# Shaping a minibinder against ATP synthase subunit delta

A histidine on a short loop marks this site, beside helices that carry leucines and charged side chains. The target is ATP synthase subunit delta from an unclassified Acidobacteriota bacterium, possibly just one domain of it, and the binder is a helical protein of 63 residues. All structures and binding outcomes here are computed, and none has been measured.

Target sequence: MSLALARRYARALADIIFAAKLPPAKQQAEVQHSKQQLTDFAAVLRQHAALRNILASPAVSREEKRALLERLRKLLGWSELTRNFLGVLLDHRRLDLLDAVLAAFDREVYARLGIVPVEITTAFTLNTGQKKLLEERLATLAGAQVELRYREDAAILAGGVARMGSTIYDGSLRARLRRLQQQLTTESR

Starting binder: MSLKVLKKVFKNEEEFKKFEKKDEKYEKNKGIDLMVILDLLFEVLGGDEEKFIKIIKEIKKEF

This is the structural model for those sequences.
């Protein structure tokens, strides 16, 4: 397993995007654009075992694999950056890491933008007021922007107590988020 | 790629459809289906029928 290798590729991609030093709105757009294109290709690879086997086959030359990637670029409308990054993965025979690279890229981007990702798992759907309060409290606790993702799991707790999932790198923030989750569950009762 | 070449790797439309179902688990994504992938492979091989057939036969063994 080459999770460390996937992190290296993800850092390289982030380095290239952030080296341009774009205004914040344009930088986020470039990140999202690259992420979307790589995610789209990862989906094509997941769906088509034939394509995965062609790209892995020693019977297909390196030049032929690159030509195939260029044809796919045209069909999928990839930016030059996306094409070049996928070309590097192809040349090093690491397209199998693409899903891991994408996950690491998300983490790398959040760290550089100062955005704290928080996954919220609840037994019930939060209303608009609860979501707004949660966003305000989490941004205050983190001292930074937060990005919330909501999940429902009806089986998580008897009695309606919700859990807050987290991808936070700061353990003290995680504990404070747990306490906030308890407050929201008590308030909803 | 011509139908003649395709018929050298798939006996009939029925065999192609069975292979296509094994290749595609879900709905098509972004207009890329098996036929597009096979056409692109044939083009990058420079229309080399012998090499195309060899590659597809090896891939079919993985299915």
């Amino acid at each position: 397993m080459s999770l460390a290798l996937a992190r290296r590729y993800a850092r390289a991609l982030a380095d290239i995007i952030f080296a341009a030093k774009l205004p914040p709105a344009k930088q986020q757009a470039e990140v999202q654009h690259s992420k979307q294109q790589l995610t789209d290709f990862a989906a094509v690879l997941r769906q088509h075992a034939a394509l995965r086997n062609i790209l892995a086959s020693p019977a297909v030359s390196r030049e032929e694999k690159r030509a195939l990637l260029e044809r796919l670029r045209k069909l999928l409308g990839w930016s030059e950056l996306t094409r070049n990054f996928l070309g590097v993965l192809l040349d090093h025979r690491r397209l199998d890491l693409l899903d891991a690279v994408l996950a690491a890229f998300d983490r790398e981007v959040y760290a550089r933008l100062g955005i704290v990702p928080v996954e919220i798992t609840t037994a019930f759907t939060l209303n608009t007021g609860q979501k707004k309060l949660l966003e305000e409290r989490l941004a205050t606790l983190a001292g930074a922007q937060v990005e919330l993702r909501y999940r429902e799991d009806a089986a998580i707790l008897a009695g309606g107590v919700a859990r807050m999932g987290s991808t936070i790198y700061d353990g003290s923030l995680r504990a404070r988020l747990r306490r906030l989750q308890q407050q929201l569950t008590t308030e909803s009762r | 790629m011509s139908l003649k070449v395709l018929k050298k790797v798939f006996k009939n439309e029925e065999e192609f459809k069975k292979f296509e179902k094994k290749d595609e688990k879900y709905e098509k994504n972004k207009g890329i289906d098996l036929m597009v992938i096979l056409d692109l492979l044939f083009e990058v091989l420079g229309g080399d029928e012998e090499k195309f057939i060899k590659i597809i036969k090896e891939i079919k063994k993985e299915f």

Mutations always refer to the binder. Each variant is made from the running best and compared with it.

## p.Asp23Asn and p.Leu41Ile

Q: Binder Asp23 hydrogen-bonds to target His48 and the backbone of Ala49 and Ala50, while binder Leu41 rests on target Ile54. How do these conservative swaps fare?

A: The variant is predicted to bind worse and is dropped. It has no reliable pose, so lost charge and altered branching remain equally possible causes.

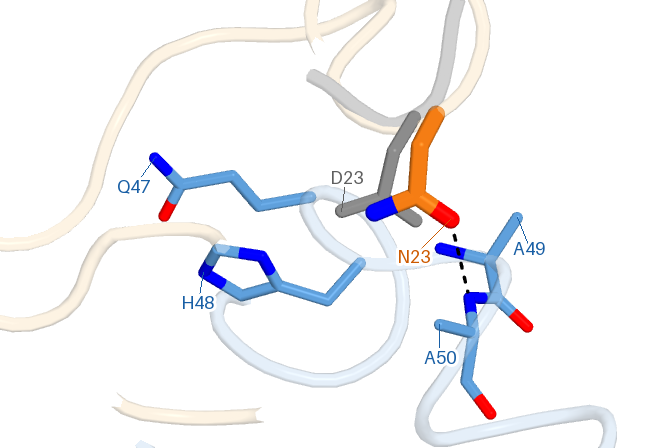
Mutation p.Asp23Asn near target His48, Ala49 and Ala50, with the old side chain gray, the new one orange and target residues blue. Dashes in these pictures mark polar contacts in a single prediction; the text counts only contacts that most of the models share.

## p.Leu40Val and p.Lys51Glu

Q: Binder Leu40 lies against target Leu68, Arg71, Leu72 and Leu75, and binder Lys51 forms a salt bridge with target Glu64. What follows from shortening one and reversing the other's charge?

A: The predicted effect is strongly negative, and the start remains the running best. No trustworthy pose emerges, but Glu51 plausibly repels target Glu64.

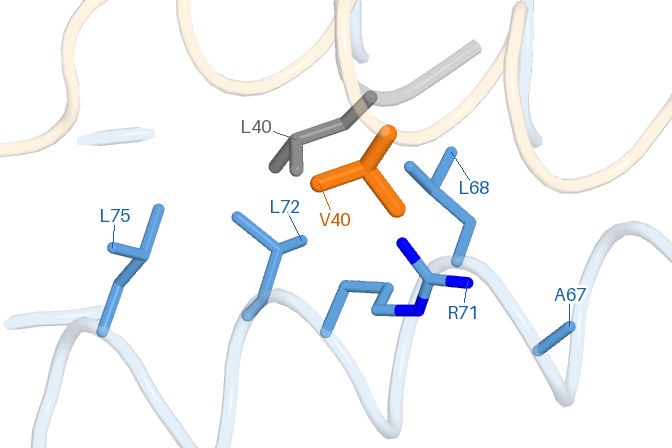
Mutation p.Leu40Val, laid onto the earlier pose, near target Leu68, Arg71, Leu72 and Leu75.

## p.Glu43Ile and p.Val44Ile

Q: Binder Glu43 pairs with target Arg71, and binder Val44 touches target Ala67 and Leu68. What do isoleucines do here?

A: By the model, this variant is much less likely to bind, and it is discarded. Its pose is uncertain, though isoleucine cannot keep the salt bridge and may crowd position 44.

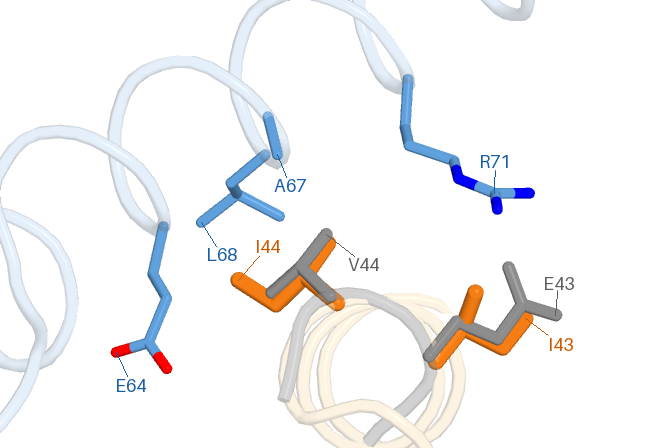
Mutations p.Glu43Ile and p.Val44Ile near target Glu64, Ala67, Leu68 and Arg71.

## p.Tyr26Lys and p.Lys51Arg

Q: Binder Tyr26 grazes target Gln47, and binder Lys51 pairs with target Glu64. How does the model respond?

A: The mutations are predicted to improve binding, and both enter the running best. Arg51 keeps the salt bridge and adds a hydrogen bond to the backbone of target Ala59, as its multi-donor guanidinium group allows. Lys26 makes no lasting contact, but binder Lys25 gains a backbone hydrogen bond to target Gln47, so either mutation could contribute.

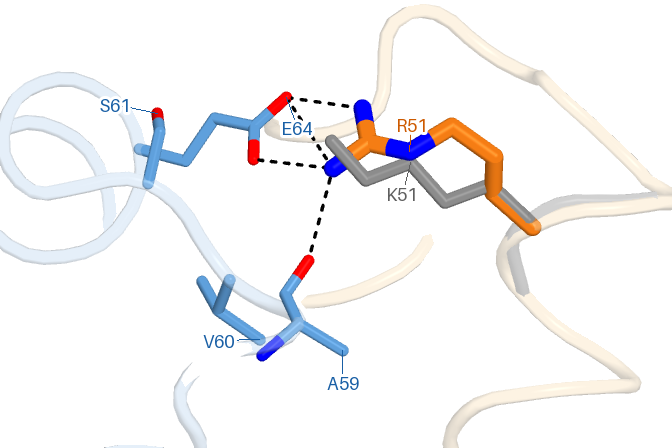
Mutation p.Lys51Arg near target Ala59, Val60 and Glu64.

## p.Ile37Met and p.Arg51Glu

Q: Binder Ile37 sits against target His48 and Leu51, while binder Arg51 engages target Ala59 and Glu64. What happens when both change?

A: Predicted binding is far worse, so neither is kept. The pose is unreliable. Both variants with Glu51 fare badly, which suggests charge repulsion, although each has a second mutation.

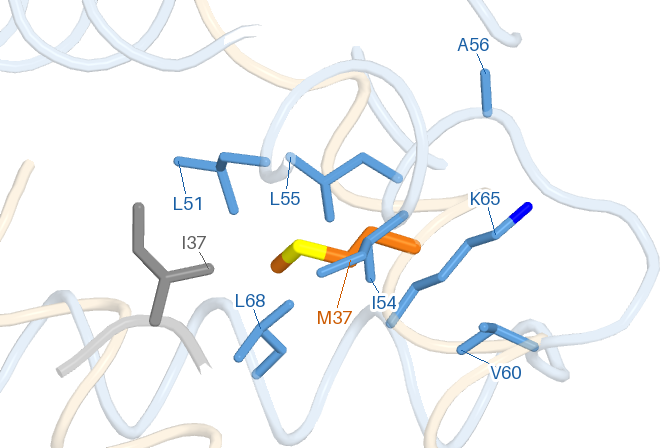
Mutation p.Ile37Met, laid onto the earlier pose, near target Leu51, Ile54 and Leu68.

## p.Lys30Ala and p.Asp33Ser

Q: Binder Lys30 forms a salt bridge with target Asp40, and binder Asp33 brushes target His48. What comes of two smaller residues?

A: The predicted effect is positive, and this becomes the running best. Ala30 settles against target Val44 and Gln47, while Ser33 still only skims His48. Binder Lys26 now meets target His48, and binder Asp23 loses its bond there. Closer seating may outweigh the lost salt bridge.

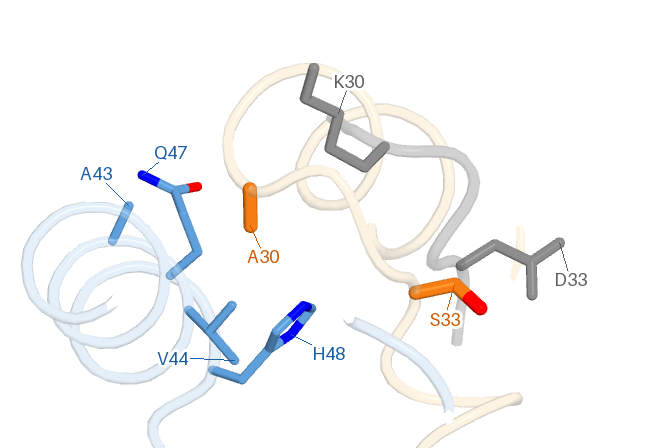
Mutations p.Lys30Ala and p.Asp33Ser near target Val44, Gln47 and His48, with the old binder laid onto the new pose.

## p.Leu38Phe and p.Leu40Glu

Q: Binder Leu38 hardly reaches target Ile54, and binder Leu40 contacts target Arg71 and Leu72. How do a ring and an acid fare?

A: Together they are predicted to impair binding severely and are dropped. Glu40 forms a salt bridge with target Arg71, and Phe38 merely grazes target Ala50. Binder Lys26 and Asn29 lose contacts with target His48 and Gln47, respectively, hinting at a shifted fit.

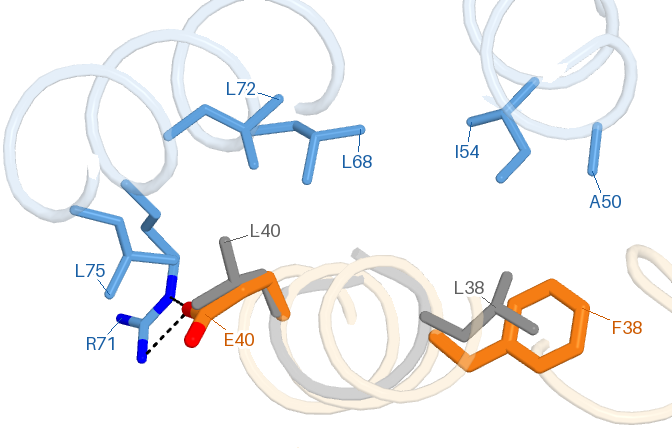
Mutations p.Leu38Phe and p.Leu40Glu near target Ala50, Ile54, Arg71 and Leu75.

## p.Ala30Phe and p.Ile59Ser

Q: Binder Ala30 touches target Val44 and Gln47, and binder Ile59 covers target Ala50, Asn53 and Ile54. What if one grows and the other shrinks?

A: The model makes binding much less likely, and the running best stands. Phe30 reaches target Asp40, Ala43 and Val44, while Ser59 trades packing for a hydrogen bond to target Asn53. Binder Asn29 loses target Gln47, perhaps pushed away by the ring.

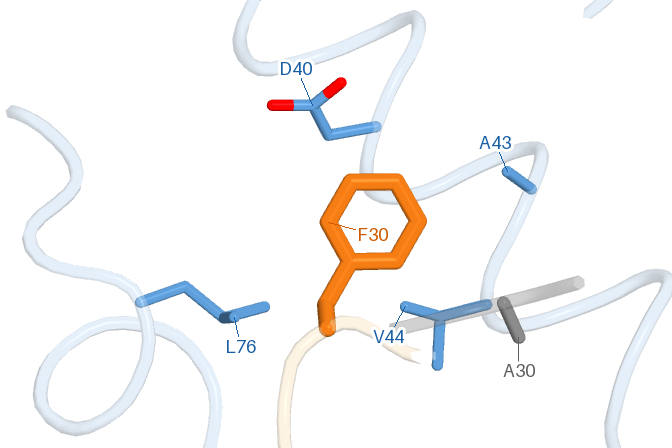
Mutation p.Ala30Phe near target Asp40, Ala43 and Val44, with the old binder laid onto the new pose.

## p.Leu41Ile and p.Phe63Met

Q: Binder Leu41 contacts target Ile54, and binder Phe63 contacts target Ala50. What is the effect of these hydrophobic exchanges?

A: It is predicted to be strongly negative, and neither stays. Ile41 still meets target Ile54, and Met63 moves to target Ala49. Binder Lys26 and Asn29 again lose contacts, but the local changes do little to explain so large a drop.

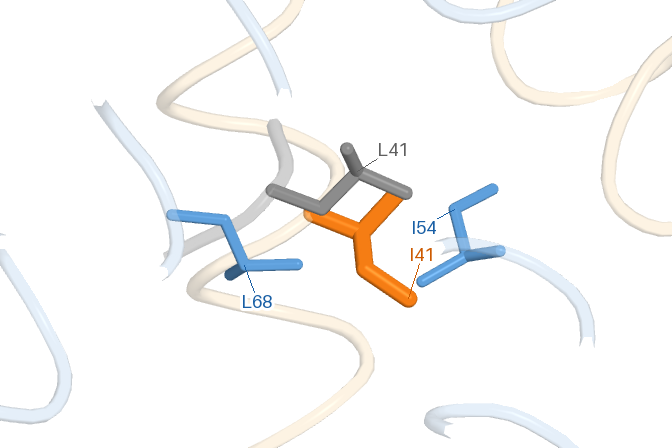
Mutation p.Leu41Ile near target Ile54 and Leu68.

## p.Lys26Ile and p.Ala30Trp

Q: Binder Lys26 lies along target Gln47 and His48, and binder Ala30 against target Val44 and Gln47. How does a more hydrophobic pair do?

A: The variant is predicted to bind far worse and is set aside. Trp30 touches target Ala43 and hydrogen-bonds to Gln47, but Ile26 scarcely reaches His48, and binder Asn29 loses its Gln47 bond. Bulk at position 30 may again disturb its neighbors.

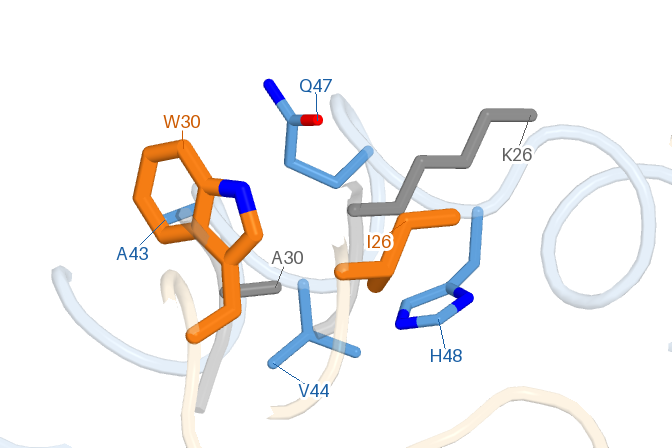
Mutations p.Lys26Ile and p.Ala30Trp near target Ala43, Val44, Gln47 and His48.

## p.Ile32Tyr, p.Leu34Met and p.Val44Ile

Q: Binder Ile32 touches target Val44 and Leu75, and its backbone hydrogen-bonds to His48. Binder Leu34 meets target His48 and Ala50, and binder Val44 meets target Glu64, Ala67 and Leu68. What does this trio do?

A: It is predicted to impair binding greatly and is not kept. Met34 adds target Leu51 and Ile44 keeps the same partners, but Tyr32 exchanges target Leu75 for Leu76 and loses the backbone bond. The ring may displace the binder's loop.

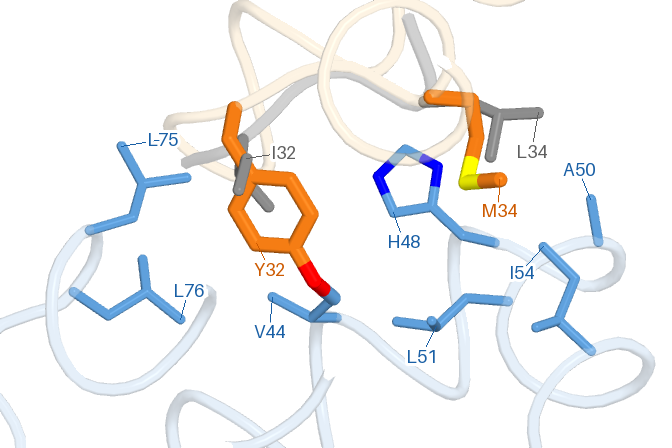
Mutations p.Ile32Tyr and p.Leu34Met near target Val44, His48, Leu51 and Leu76.

## p.Met1Asn, p.Leu40Glu and p.Ile59Asn

Q: Binder Met1 has no stable target contact, Leu40 touches target Arg71 and Leu72, and Ile59 covers target Ala50, Asn53 and Ile54. What do three polar replacements bring?

A: By the model, the variant is more likely to bind, and all three join the running best. Glu40 forms a salt bridge with target Arg71, as binder Glu43 gives up its own, and touches target Leu75. Asn59 hydrogen-bonds to target Asn53, while Asn1 has no steady partner. Polar pairing may help, but Glu40 fared badly alongside Phe38, so its value may depend on its company.

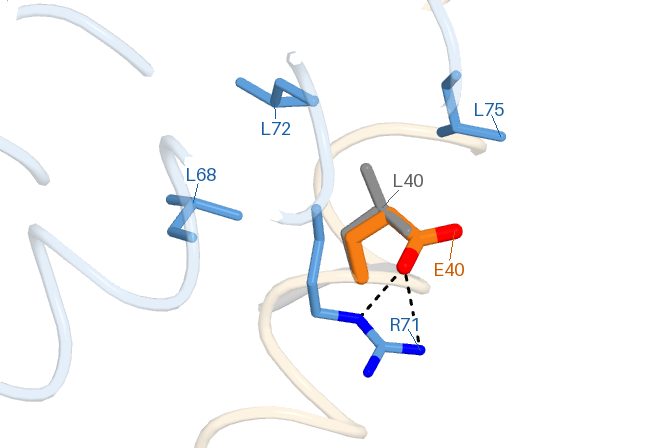
Mutation p.Leu40Glu near target Leu68, Arg71, Leu72 and Leu75.

## p.Val36Ile and p.Val44Phe

Q: Binder Val36 skims target Leu75, and binder Val44 nestles among target Glu64, Ala67, Leu68 and Arg71. How does enlarging both turn out?

A: The predicted effect is sharply negative, leaving the running best unchanged. No dependable pose results. Together with the isoleucine variants, this suggests little spare room at binder position 44.

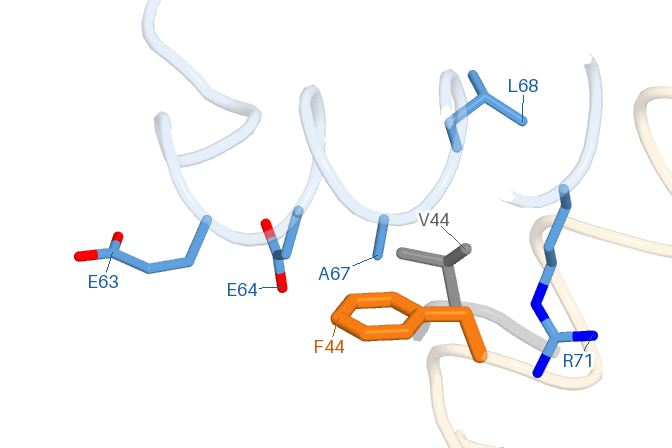
Mutation p.Val44Phe near target Glu64, Ala67, Leu68 and Arg71.

## p.Leu41Arg and p.Glu43Asp

Q: Binder Leu41 spans target Ile54 and Leu68, and binder Glu43 leans on target Arg71. What do a new charge and a shorter acid do?

A: Binding is predicted to be much worse, and both are dropped. The pose is uncertain, but burying arginine among hydrophobic side chains is probably costly.

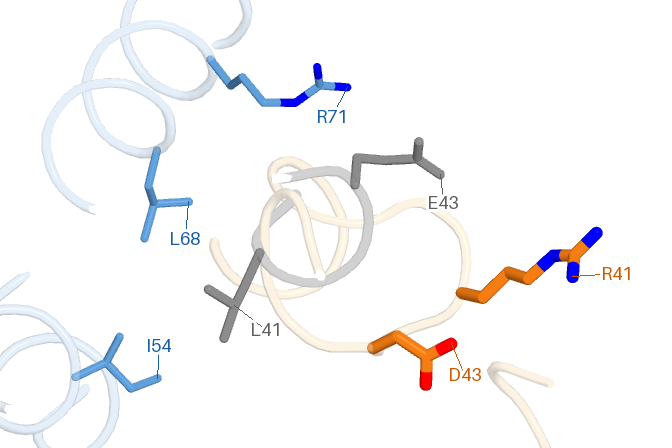
Mutations p.Leu41Arg and p.Glu43Asp, laid onto the earlier pose, near target Ile54, Leu68 and Arg71.

## p.Lys26Gln, p.Ile32Glu and p.Ile37Leu

Q: Binder Lys26, Ile32 and Ile37 all engage target His48, and also touch target Gln47, Val44 and Leu76, and Leu51, respectively. What if all three change?

A: The model rates binding far less likely, so none is retained. Without a credible pose the cause is unclear, though Glu32 would bring charge to a hydrophobic patch.

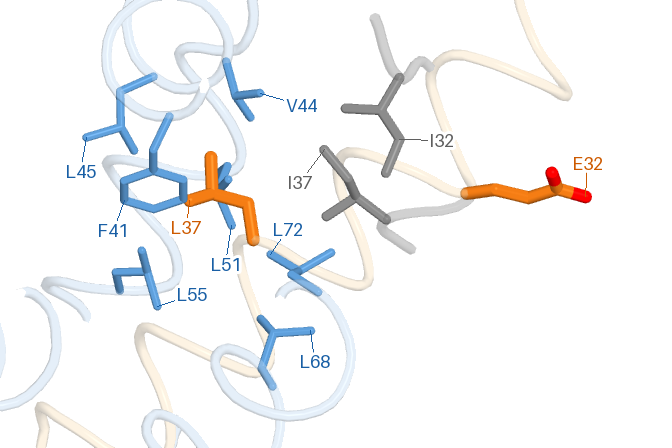
Mutations p.Ile32Glu and p.Ile37Leu, laid onto the earlier pose, near target Val44, Leu51 and Leu72.

## p.Ala30Lys, p.Glu40Leu and p.Asn59Val

Q: Binder Ala30 touches target Val44 and Gln47, while binder Glu40 and Asn59 pair with target Arg71 and Asn53. How do two reversions and a valine fare?

A: They are predicted to impair binding heavily and are discarded. Lys30 finds no steady partner, Leu40 rests on target Arg71 and Leu72, and Val59 on target Ala50 and Asn53. Losing the salt bridge, the hydrogen bond and alanine's fit could all matter.

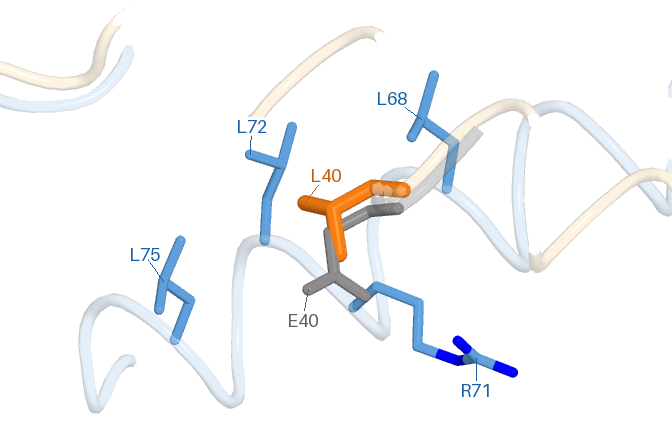
Mutation p.Glu40Leu near target Arg71, Leu72 and Leu75.

## p.Ile32Phe and p.Leu41Tyr

Q: Binder Ile32 contacts target Val44, His48 and Leu76, and binder Leu41 contacts target Ile54 and Leu68. What do aromatic rings do here?

A: The variant is predicted to bind far worse, and the running best holds. Phe32 adds target Leu75 and Tyr41 adds target Val60, yet binder Asn29 and Ala30 lose contacts with target Gln47 and Val44. The added bulk may unseat that helix.

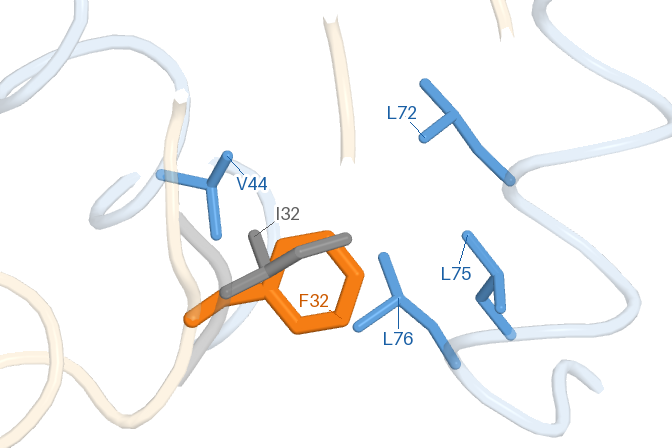
Mutation p.Ile32Phe near target Val44, Leu75 and Leu76.

## p.Asp23Met and p.Phe63Tyr

Q: Binder Asp23 now only brushes target His48, and binder Phe63 rests on target Ala50. What follows from changing both?

A: The predicted effect is strongly negative, and neither is kept. Met23 makes no lasting contact, and Tyr63 stays on target Ala50. Packing on target Gln47 and Val44 thins, for reasons the contacts leave unclear.

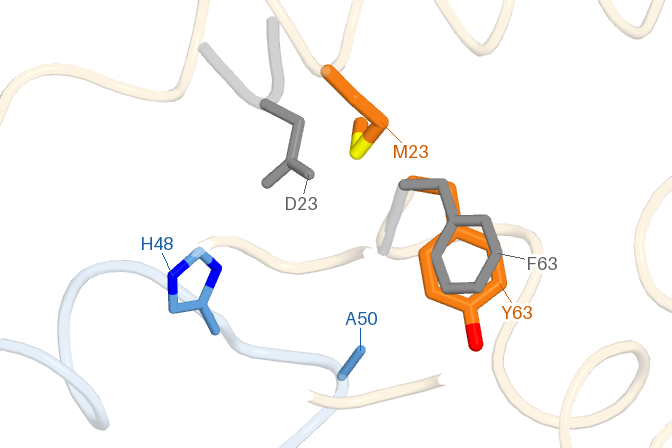
Mutations p.Asp23Met and p.Phe63Tyr near target His48 and Ala50.

## The overall best design

The best design carries p.Met1Asn, p.Tyr26Lys, p.Lys30Ala, p.Asp33Ser, p.Leu40Glu, p.Lys51Arg and p.Ile59Asn. It is predicted to bind far better than the start, with a confidently modelled interface.

Final binder: NSLKVLKKVFKNEEEFKKFEKKDEKKEKNAGISLMVILDELFEVLGGDEERFIKIIKENKKEF

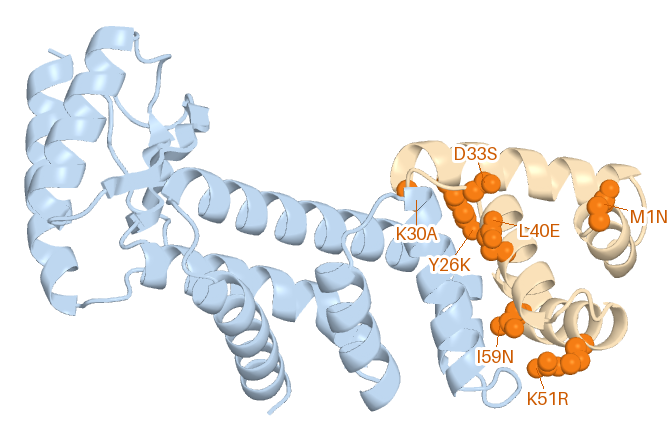
The whole final complex, with the target pale blue, the binder pale orange and side chains that differ from the start as orange spheres.

## What this target wants

Every variant combines mutations, so each preference is an inference. The predictions favor an aliphatic center: binder Ile32 against target Val44 and Leu76, Leu34 and Ile37 beside target His48, Leu41 across target Ile54 and Leu68, and a compact Val44 against target Ala67 and Leu68. They also favor small Ala30, with binder Lys26 and Asn29 engaging target Gln47, and Phe63 on target Ala50.

Around that center, they favor matched polar partners: binder Arg51 for target Glu64 and the Ala59 backbone, Glu40 for target Arg71, and Asn59 for target Asn53. They disfavor an acid at binder position 51, charges at 32 and 41, and aromatic rings at 30, 32, 41 and 44, even where a ring reaches more of the target.